# Substitutions in an antibody Fv against a RelE/ParE family toxin

The target is a type II toxin-antitoxin system RelE/ParE family toxin from Gammaproteobacteria: LKQFDDSFWLLAENPDIGKACDEIRNGYRKFPQGSHVIFYRQIGSQNIEIIRILHKSMDVNPIFGA

The starting Fv, numbered sequentially along each chain: VH: EVQLQQSGTVLARPGASVKMSCEASGYTSTDFEMHWVKQRPGQGLEWIGAIFLEDGVISYIQKFKGKAKLTAVTSTTSVYMELSSLTNEDSAVYYCTLFSFSQFDFYWGQGTLVTVSA VL: EIVLTQSPVTLSVTPGDSVSLSCRASRDIEAFLHWFQQTSHESPRLLIKYAKLRASGIPSRFSGSGSGTDFTLSINSVETEDFGMYFCQQPDDDPQTFGGGTKLEIK

This is the structural model for those sequences.
Amino acid sequence: LKQFDDSFWLLAENPDIGKACDEIRNGYRKFPQGSHVIFYRQIGSQNIEIIRILHKSMDVNPIFGA
Amino acid sequence: EVQLQQSGTVLARPGASVKMSCEASGYTSTDFEMHWVKQRPGQGLEWIGAIFLEDGVISYIQKFKGKAKLTAVTSTTSVYMELSSLTNEDSAVYYCTLFSFSQFDFYWGQGTLVTVSA
Amino acid sequence: EIVLTQSPVTLSVTPGDSVSLSCRASRDIEAFLHWFQQTSHESPRLLIKYAKLRASGIPSRFSGSGSGTDFTLSINSVETEDFGMYFCQQPDDDPQTFGGGTKLEIK
């Protein structure tokens, strides 16, 4: 998790640079970090919530299923 | 400070192979991609492929599959690109560039000139 | 593969002019576009990352905007050191690709 600190700060300051993935869950965005993908959402104007960090080979449907 | 040092100029004949190197210093993480980029004289930049050091995953653009081979030494921050079956169209400067996932920046080598002539 | 189309091919300006360079992607890449500068016989350097964020050490006269398929690099008050080639690049999908470049030259 420490290896992602710089990504977390970048996303907190620039929450719109991740790709929208509303098809998974409304308001979710994703951002690549090495071999992983950071899933997050914006909470208010200045905060983000890190939802999950998944390896890019993983199937996201079982993990985020509604 | 991160610095990339590339191997020296290559003069080669058609049909030969060349292996060039790119060594990073001042960067201790394996959380980076090393990209290779071709630039022929007076032309733009052409992405060849990349290797992600942490997991060893390699990607190539289709044009360079079978033409370029990327390798890395796991104990160092050195990566290599071998070009095979050289032709005049391979004469170019080849750059390596490191993308750091901790700094979100690109560090470029000085380029390796490859000249292929009969 | 994603095609990036840069325009104009060449832009002739006088130092002090403000200019805009265009990069259009063949499909939606959201904010996943970088801009590089290559001056003289030097290696490229990163100017703008993720469409709008200046890289470390890049002067504030450089700015980026756009998302999706249409992107712009703006240079406010061009300086003599700014003449050279500008390339956009997408890291959104493999294979990664570069645009064809825009040459910024002195009028």

All structures and binding outcomes here are computed, not measured.

## CDR-H3 and the light-chain loops

Do heavy F104L and light L53I tend to improve or spoil binding? The starting design has no reliable pose, so the old contacts are unknown.

They seem to do neither in the prediction, and the start is kept. Heavy Leu104 rests on target Ser7 and Leu10, and light Ile53 on target Leu10, Asn14 and Ile17. Both substitutions stay hydrophobic, perhaps changing too little to matter.

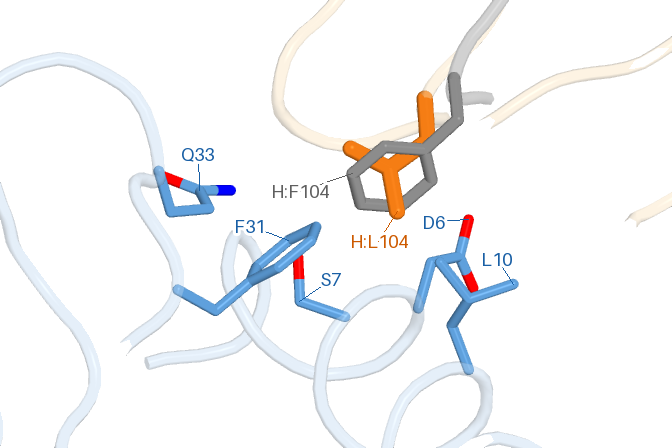
Heavy F104L near target Ser7 and Leu10, with the old side chain gray, the new one orange and target residues blue. These views use one predicted model apiece and draw its polar contacts as dashes; the discussion ignores those that don't recur across predictions.

True or false: light E30S and F32L, replacing two unplaced CDR-L1 residues, would boost affinity.

True; predicted affinity rises greatly, and this becomes the best design so far. Light Ser30 hydrogen-bonds to the backbone of target Asp16, Ile17 and Gly18 and touches Lys19, while light Leu32 meets target Phe31 and Pro32. Smaller side chains may let the loop settle closer, though neither can be credited alone.

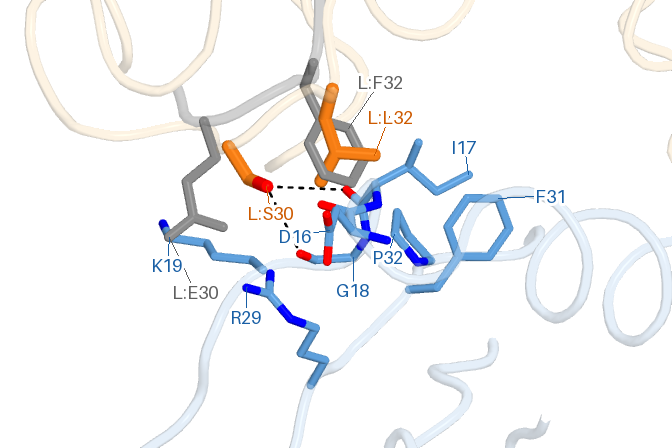
Light E30S and F32L beside target Asp16 to Lys19, Phe31 and Pro32.

Could heavy D55L and F101R strengthen binding? Heavy Asp55 hydrogen-bonds to target Ser35 and His55, and heavy Phe101 lies against target Gln33 and Gly34.

No, they likely reduce it sharply and are dropped. Heavy Leu55 merely touches target His55, and heavy Arg101 keeps the ring's neighbors. Lost hydrogen bonds or a poorly accommodated charge could be responsible.

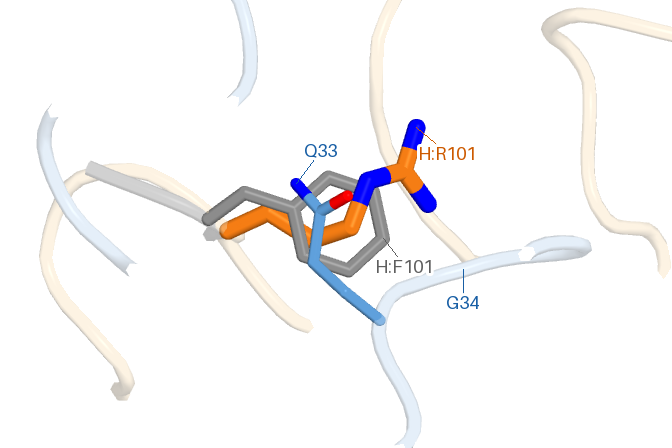
Heavy F101R beside target Gln33 and Gly34.

Before heavy F104V and light S30E go on the order sheet, do they hurt binding? Heavy Phe104 covers helix residues Asp6, Ser7 and Leu10 of the target, and light Ser30 bonds to the target's loop backbone.

Yes, predicted binding suffers badly, and both are discarded. No reliable pose remains. Valine may be too short to cover the helix, and glutamate may crowd the loop or repel target Asp16.

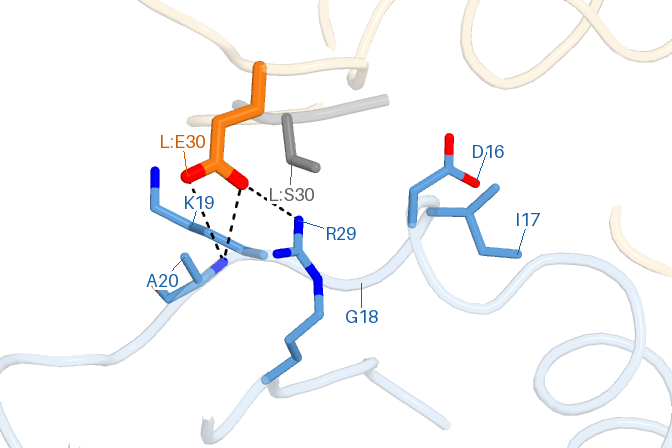
Light S30E beside target Asp16 to Lys19.

## CDR-H1

What does heavy S29F do to complex formation? Heavy Ser29 has no consistent contact with the target.

Complex formation is predicted to be favored, making this the best design so far. Heavy Phe29 makes no lasting contact either, but heavy Phe101 shifts from target Gly34 to Phe31. Antibodies often bury a phenylalanine here to support CDR-H1, so the benefit may be indirect.

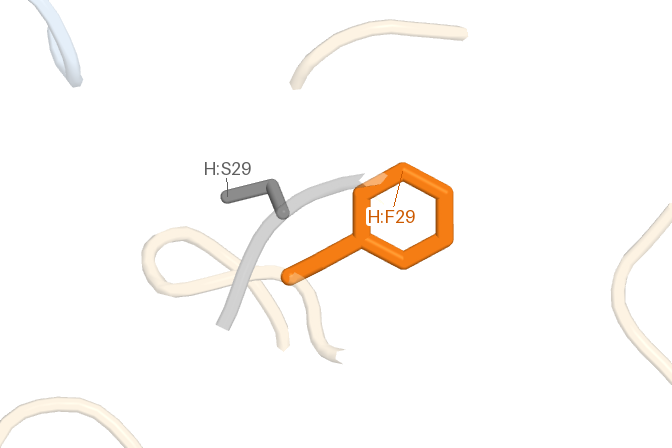
Heavy S29F, with no target residue close enough to draw.

What would you expect heavy E33Q to do to binding strength? Heavy Glu33 touches target Gly34 and hydrogen-bonds to its backbone.

Probably weaken it, so glutamate stays. Heavy Gln33 holds no steady contact. The two are similar in size, suggesting that the charged carboxylate, a stronger hydrogen-bond acceptor, is what counts.

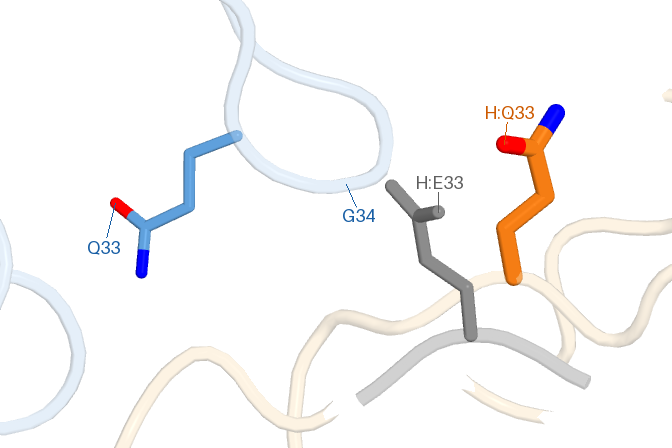
Heavy E33Q beside target Gln33 and Gly34.

## CDR-H2 and the surrounding loops

Do heavy E54T and light L32Y tend to help or spoil binding? Heavy Glu54 hydrogen-bonds to target Gln3, Ser35 and His36, and light Leu32 sits on target Phe31 and Pro32.

They are predicted to spoil it severely and are left behind. Heavy Thr54 only grazes target Ser35, and heavy Glu33 loses target Gly34. Light Tyr32 leaves target Phe31 but bonds to the backbone of target Lys19 and Lys30. Threonine is probably too short for the polar network, though tyrosine's bulk may contribute.

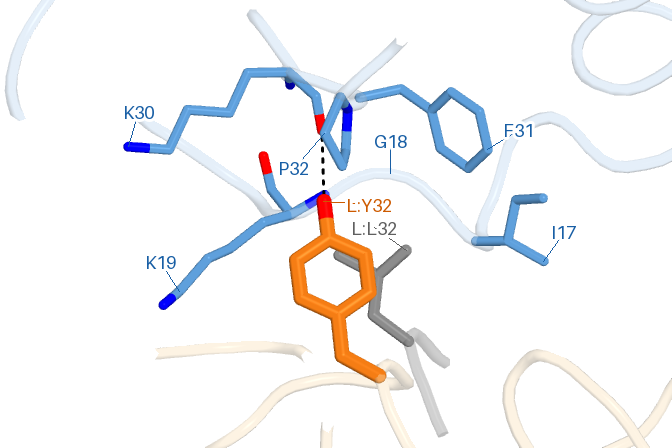
Light L32Y among target Lys19, Lys30, Phe31 and Pro32.

True or false: heavy F52S and S102K would raise affinity. Heavy Phe52 rests on target Gly34 and Ser35, while heavy Ser102 brushes target Asp6.

False; predicted affinity stays about level, and neither is kept. Heavy Ser52 hydrogen-bonds to target Ser35, and heavy Lys102 and Glu33 form salt bridges with target Asp6 and Lys56, respectively. Heavy Glu33, Glu54 and Asp55 each give up a hydrogen bond, so gains and losses may cancel.

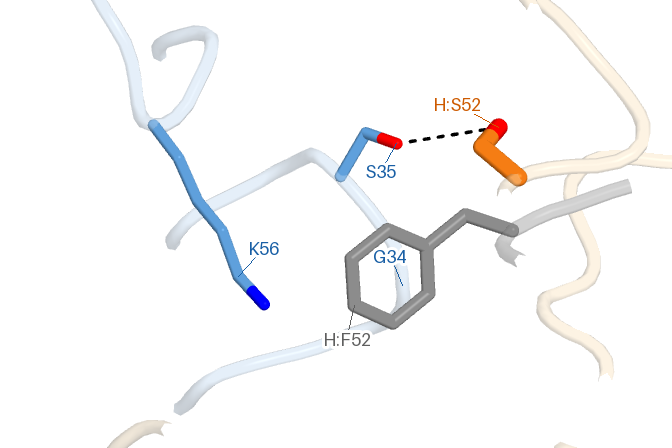
Heavy F52S beside target Gly34, Ser35 and Lys56.

Could heavy F101Y and light K52L boost binding? Heavy Phe101 touches target Phe31 and Gln33, and light Lys52 forms a salt bridge with target Asp16.

No, binding likely stays level, and the best design so far stands. Heavy Tyr101 lies on target Gln33 and Gly34, bonding to the glycine's backbone, while light Leu52 loses contact. The new bond may offset the lost bridge, or both may matter little.

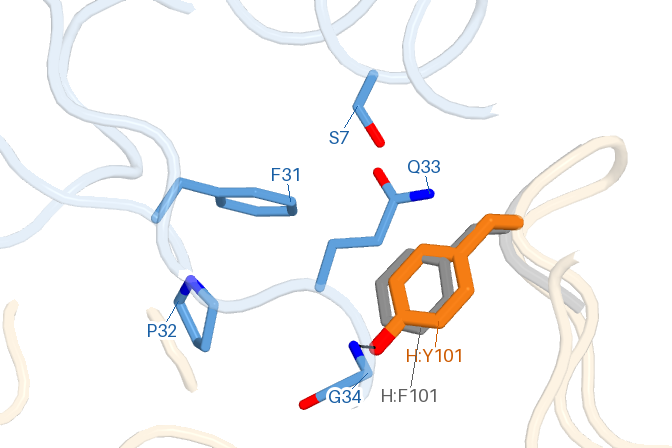
Heavy F101Y beside target Phe31, Gln33 and Gly34.

Before ordering heavy E54Y and light D28W, should we expect them to hurt? Heavy Glu54 bonds to target Gln3, Ser35 and His36, and light Asp28 bonds through its own backbone to target Lys19.

Yes, modelled binding suffers, so both are set aside. Light Trp28 keeps the backbone bond, but heavy Tyr54 only leans on target Gln3 and His36. As with threonine, losing glutamate's hydrogen bonds is a plausible cause.

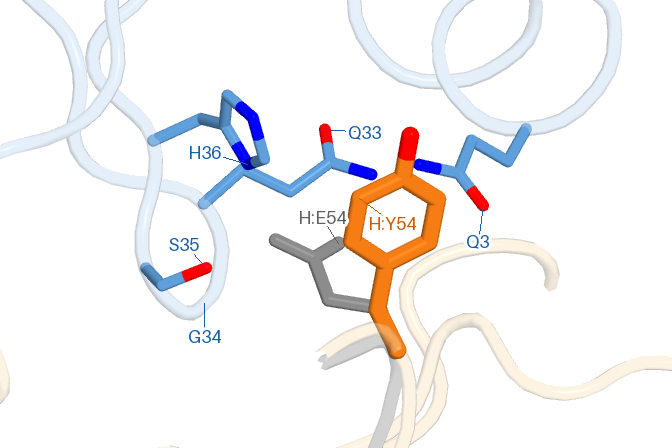
Heavy E54Y beside target Gln3, Ser35 and His36.

## The CDR3 and CDR2 loops of both chains

How do heavy F101I and light D92R affect complex formation? Heavy Phe101 meets target Phe31 and Gln33, and light Asp92 forms a salt bridge with target Lys19.

It is predicted to be strongly disfavored, and neither is retained. The variant has no dependable pose. Arginine may repel the target's lysine, and isoleucine may fit poorly where a flat ring lay.

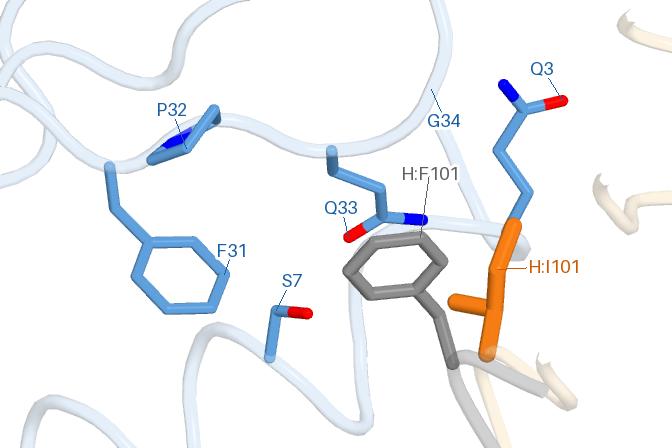
Heavy F101I, laid onto the earlier design's pose, near target Phe31 and Gln33.

What, if anything, would heavy F52Y and light L53I do to binding strength? Heavy Phe52 covers target Gly34 and Ser35, and light Leu53 touches target Asn14.

Probably nothing, so the design is unchanged. Heavy Tyr52 keeps the same partners, and light Ile53 skims target Leu10, Asn14 and Ile17. These conservative substitutions seem to leave the packing much as it was.

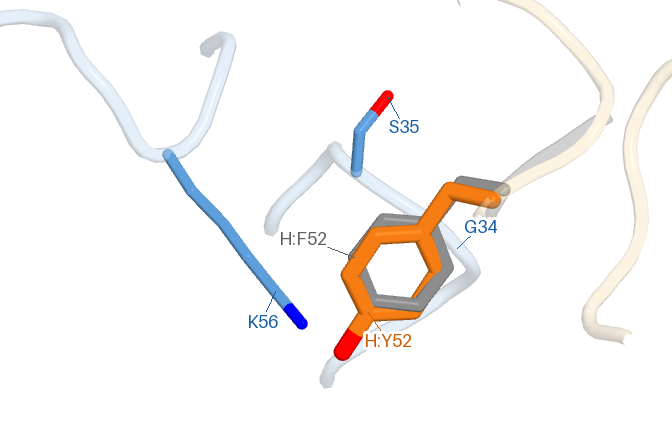
Heavy F52Y beside target Gly34 and Ser35.

Do heavy S102D and light Y50F tend to improve or spoil binding? Heavy Ser102 grazes target Asp6, and light Tyr50 nestles against target Leu10, Ile17 and Phe31.

The prediction is that they spoil it greatly, and both are dropped. Each new residue keeps its predecessor's contacts, though heavy Phe101 loses target Phe31 and light Leu53 loses target Asn14. Repulsion between heavy Asp102 and target Asp6 is plausible, but the missing tyrosine hydroxyl could also matter.

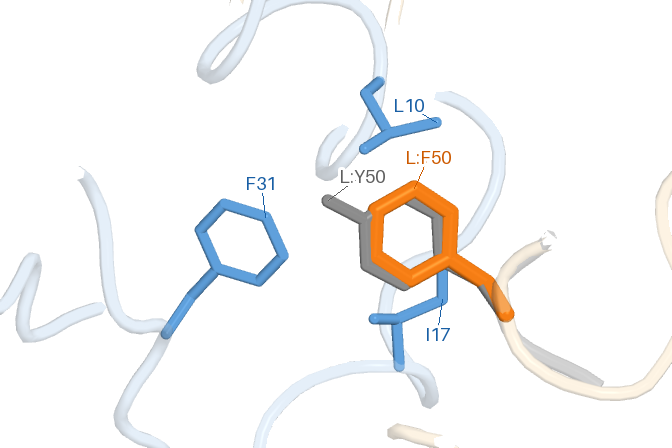
Light Y50F against target Leu10, Ile17 and Phe31.

True or false: heavy F52M and light D28S would boost affinity. Heavy Phe52 lies on target Gly34 and Ser35, and light Asp28's backbone bonds to target Lys19.

False; computed affinity holds about level, and neither is adopted. Heavy Met52 touches only target Gly34, and heavy Val57 loses target Ser35. Light Ser28 preserves the backbone bond, which apparently needs no particular side chain.

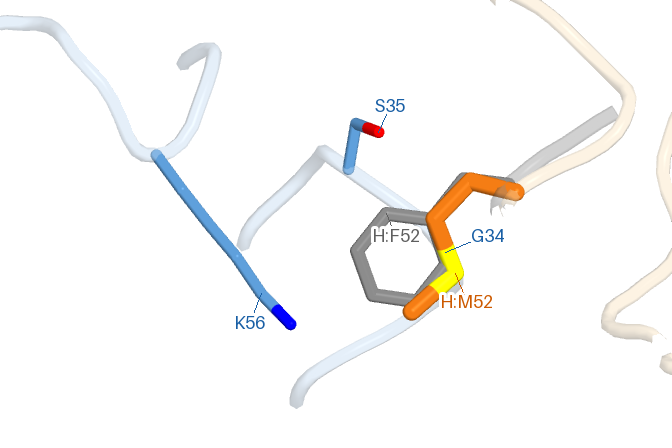
Heavy F52M near target Gly34 and Ser35.

Could heavy F52Y with light K52R strengthen binding? Heavy Phe52 rests on target Gly34 and Ser35, and light Lys52 pairs with target Asp16.

Yes, they likely do, and both are carried forward. Tyrosine and arginine keep the same partners, so the contacts do not explain the gain. Heavy F52Y made no difference alongside light L53I, which hints at arginine's broader charged group, but no step isolates it.

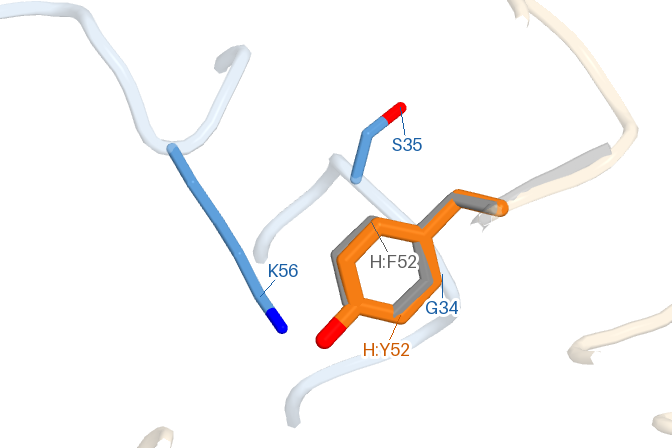
Heavy F52Y near target Gly34, Ser35 and Lys56.

## The whole interface

The best design overall carries heavy S29F and F52Y and light E30S, F32L and K52R. It is predicted to bind far better than the start, with moderate confidence in its interface.

Its sequence: VH: EVQLQQSGTVLARPGASVKMSCEASGYTFTDFEMHWVKQRPGQGLEWIGAIYLEDGVISYIQKFKGKAKLTAVTSTTSVYMELSSLTNEDSAVYYCTLFSFSQFDFYWGQGTLVTVSA VL: EIVLTQSPVTLSVTPGDSVSLSCRASRDISALLHWFQQTSHESPRLLIKYARLRASGIPSRFSGSGSGTDFTLSINSVETEDFGMYFCQQPDDDPQTFGGGTKLEIK

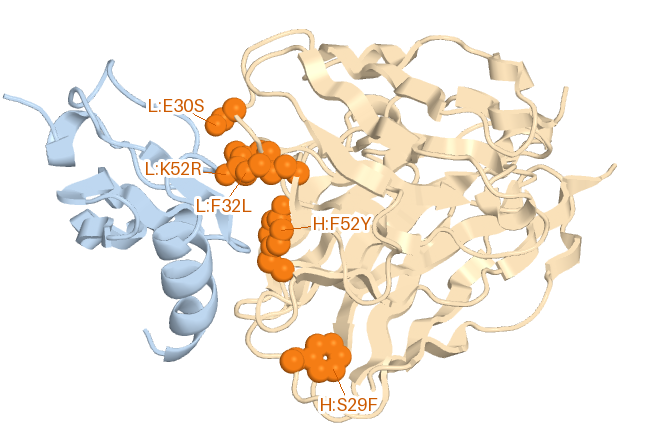
The final complex, with the target pale blue, the binder pale orange and side chains that differ from the start as orange spheres.

What does this target want from a binder? Most steps paired two substitutions, so much is inferred. The predictions favor acidic hydrogen-bonding residues at heavy 33, 54 and 55, facing target Gln3, Gly34 to His36, and His55. They favor rings at heavy 101 and 104 and light 50, with leucine at light 32, over the patch around target Leu10, Ile17 and Phe31. Along the target's Asp16 to Lys19 loop, they favor a small serine at light 30, arginine at light 52 and aspartate at light 92. Phenylalanine at heavy 29 appears to help from behind the interface, while heavy 52 and light 28 and 53 seem tolerant.

The predictions argue against removing those heavy-chain carboxylates, replacing the CDR-H3 rings with valine, isoleucine or arginine, enlarging light 30 or 32, and introducing like charges opposite target Asp6 or Lys19.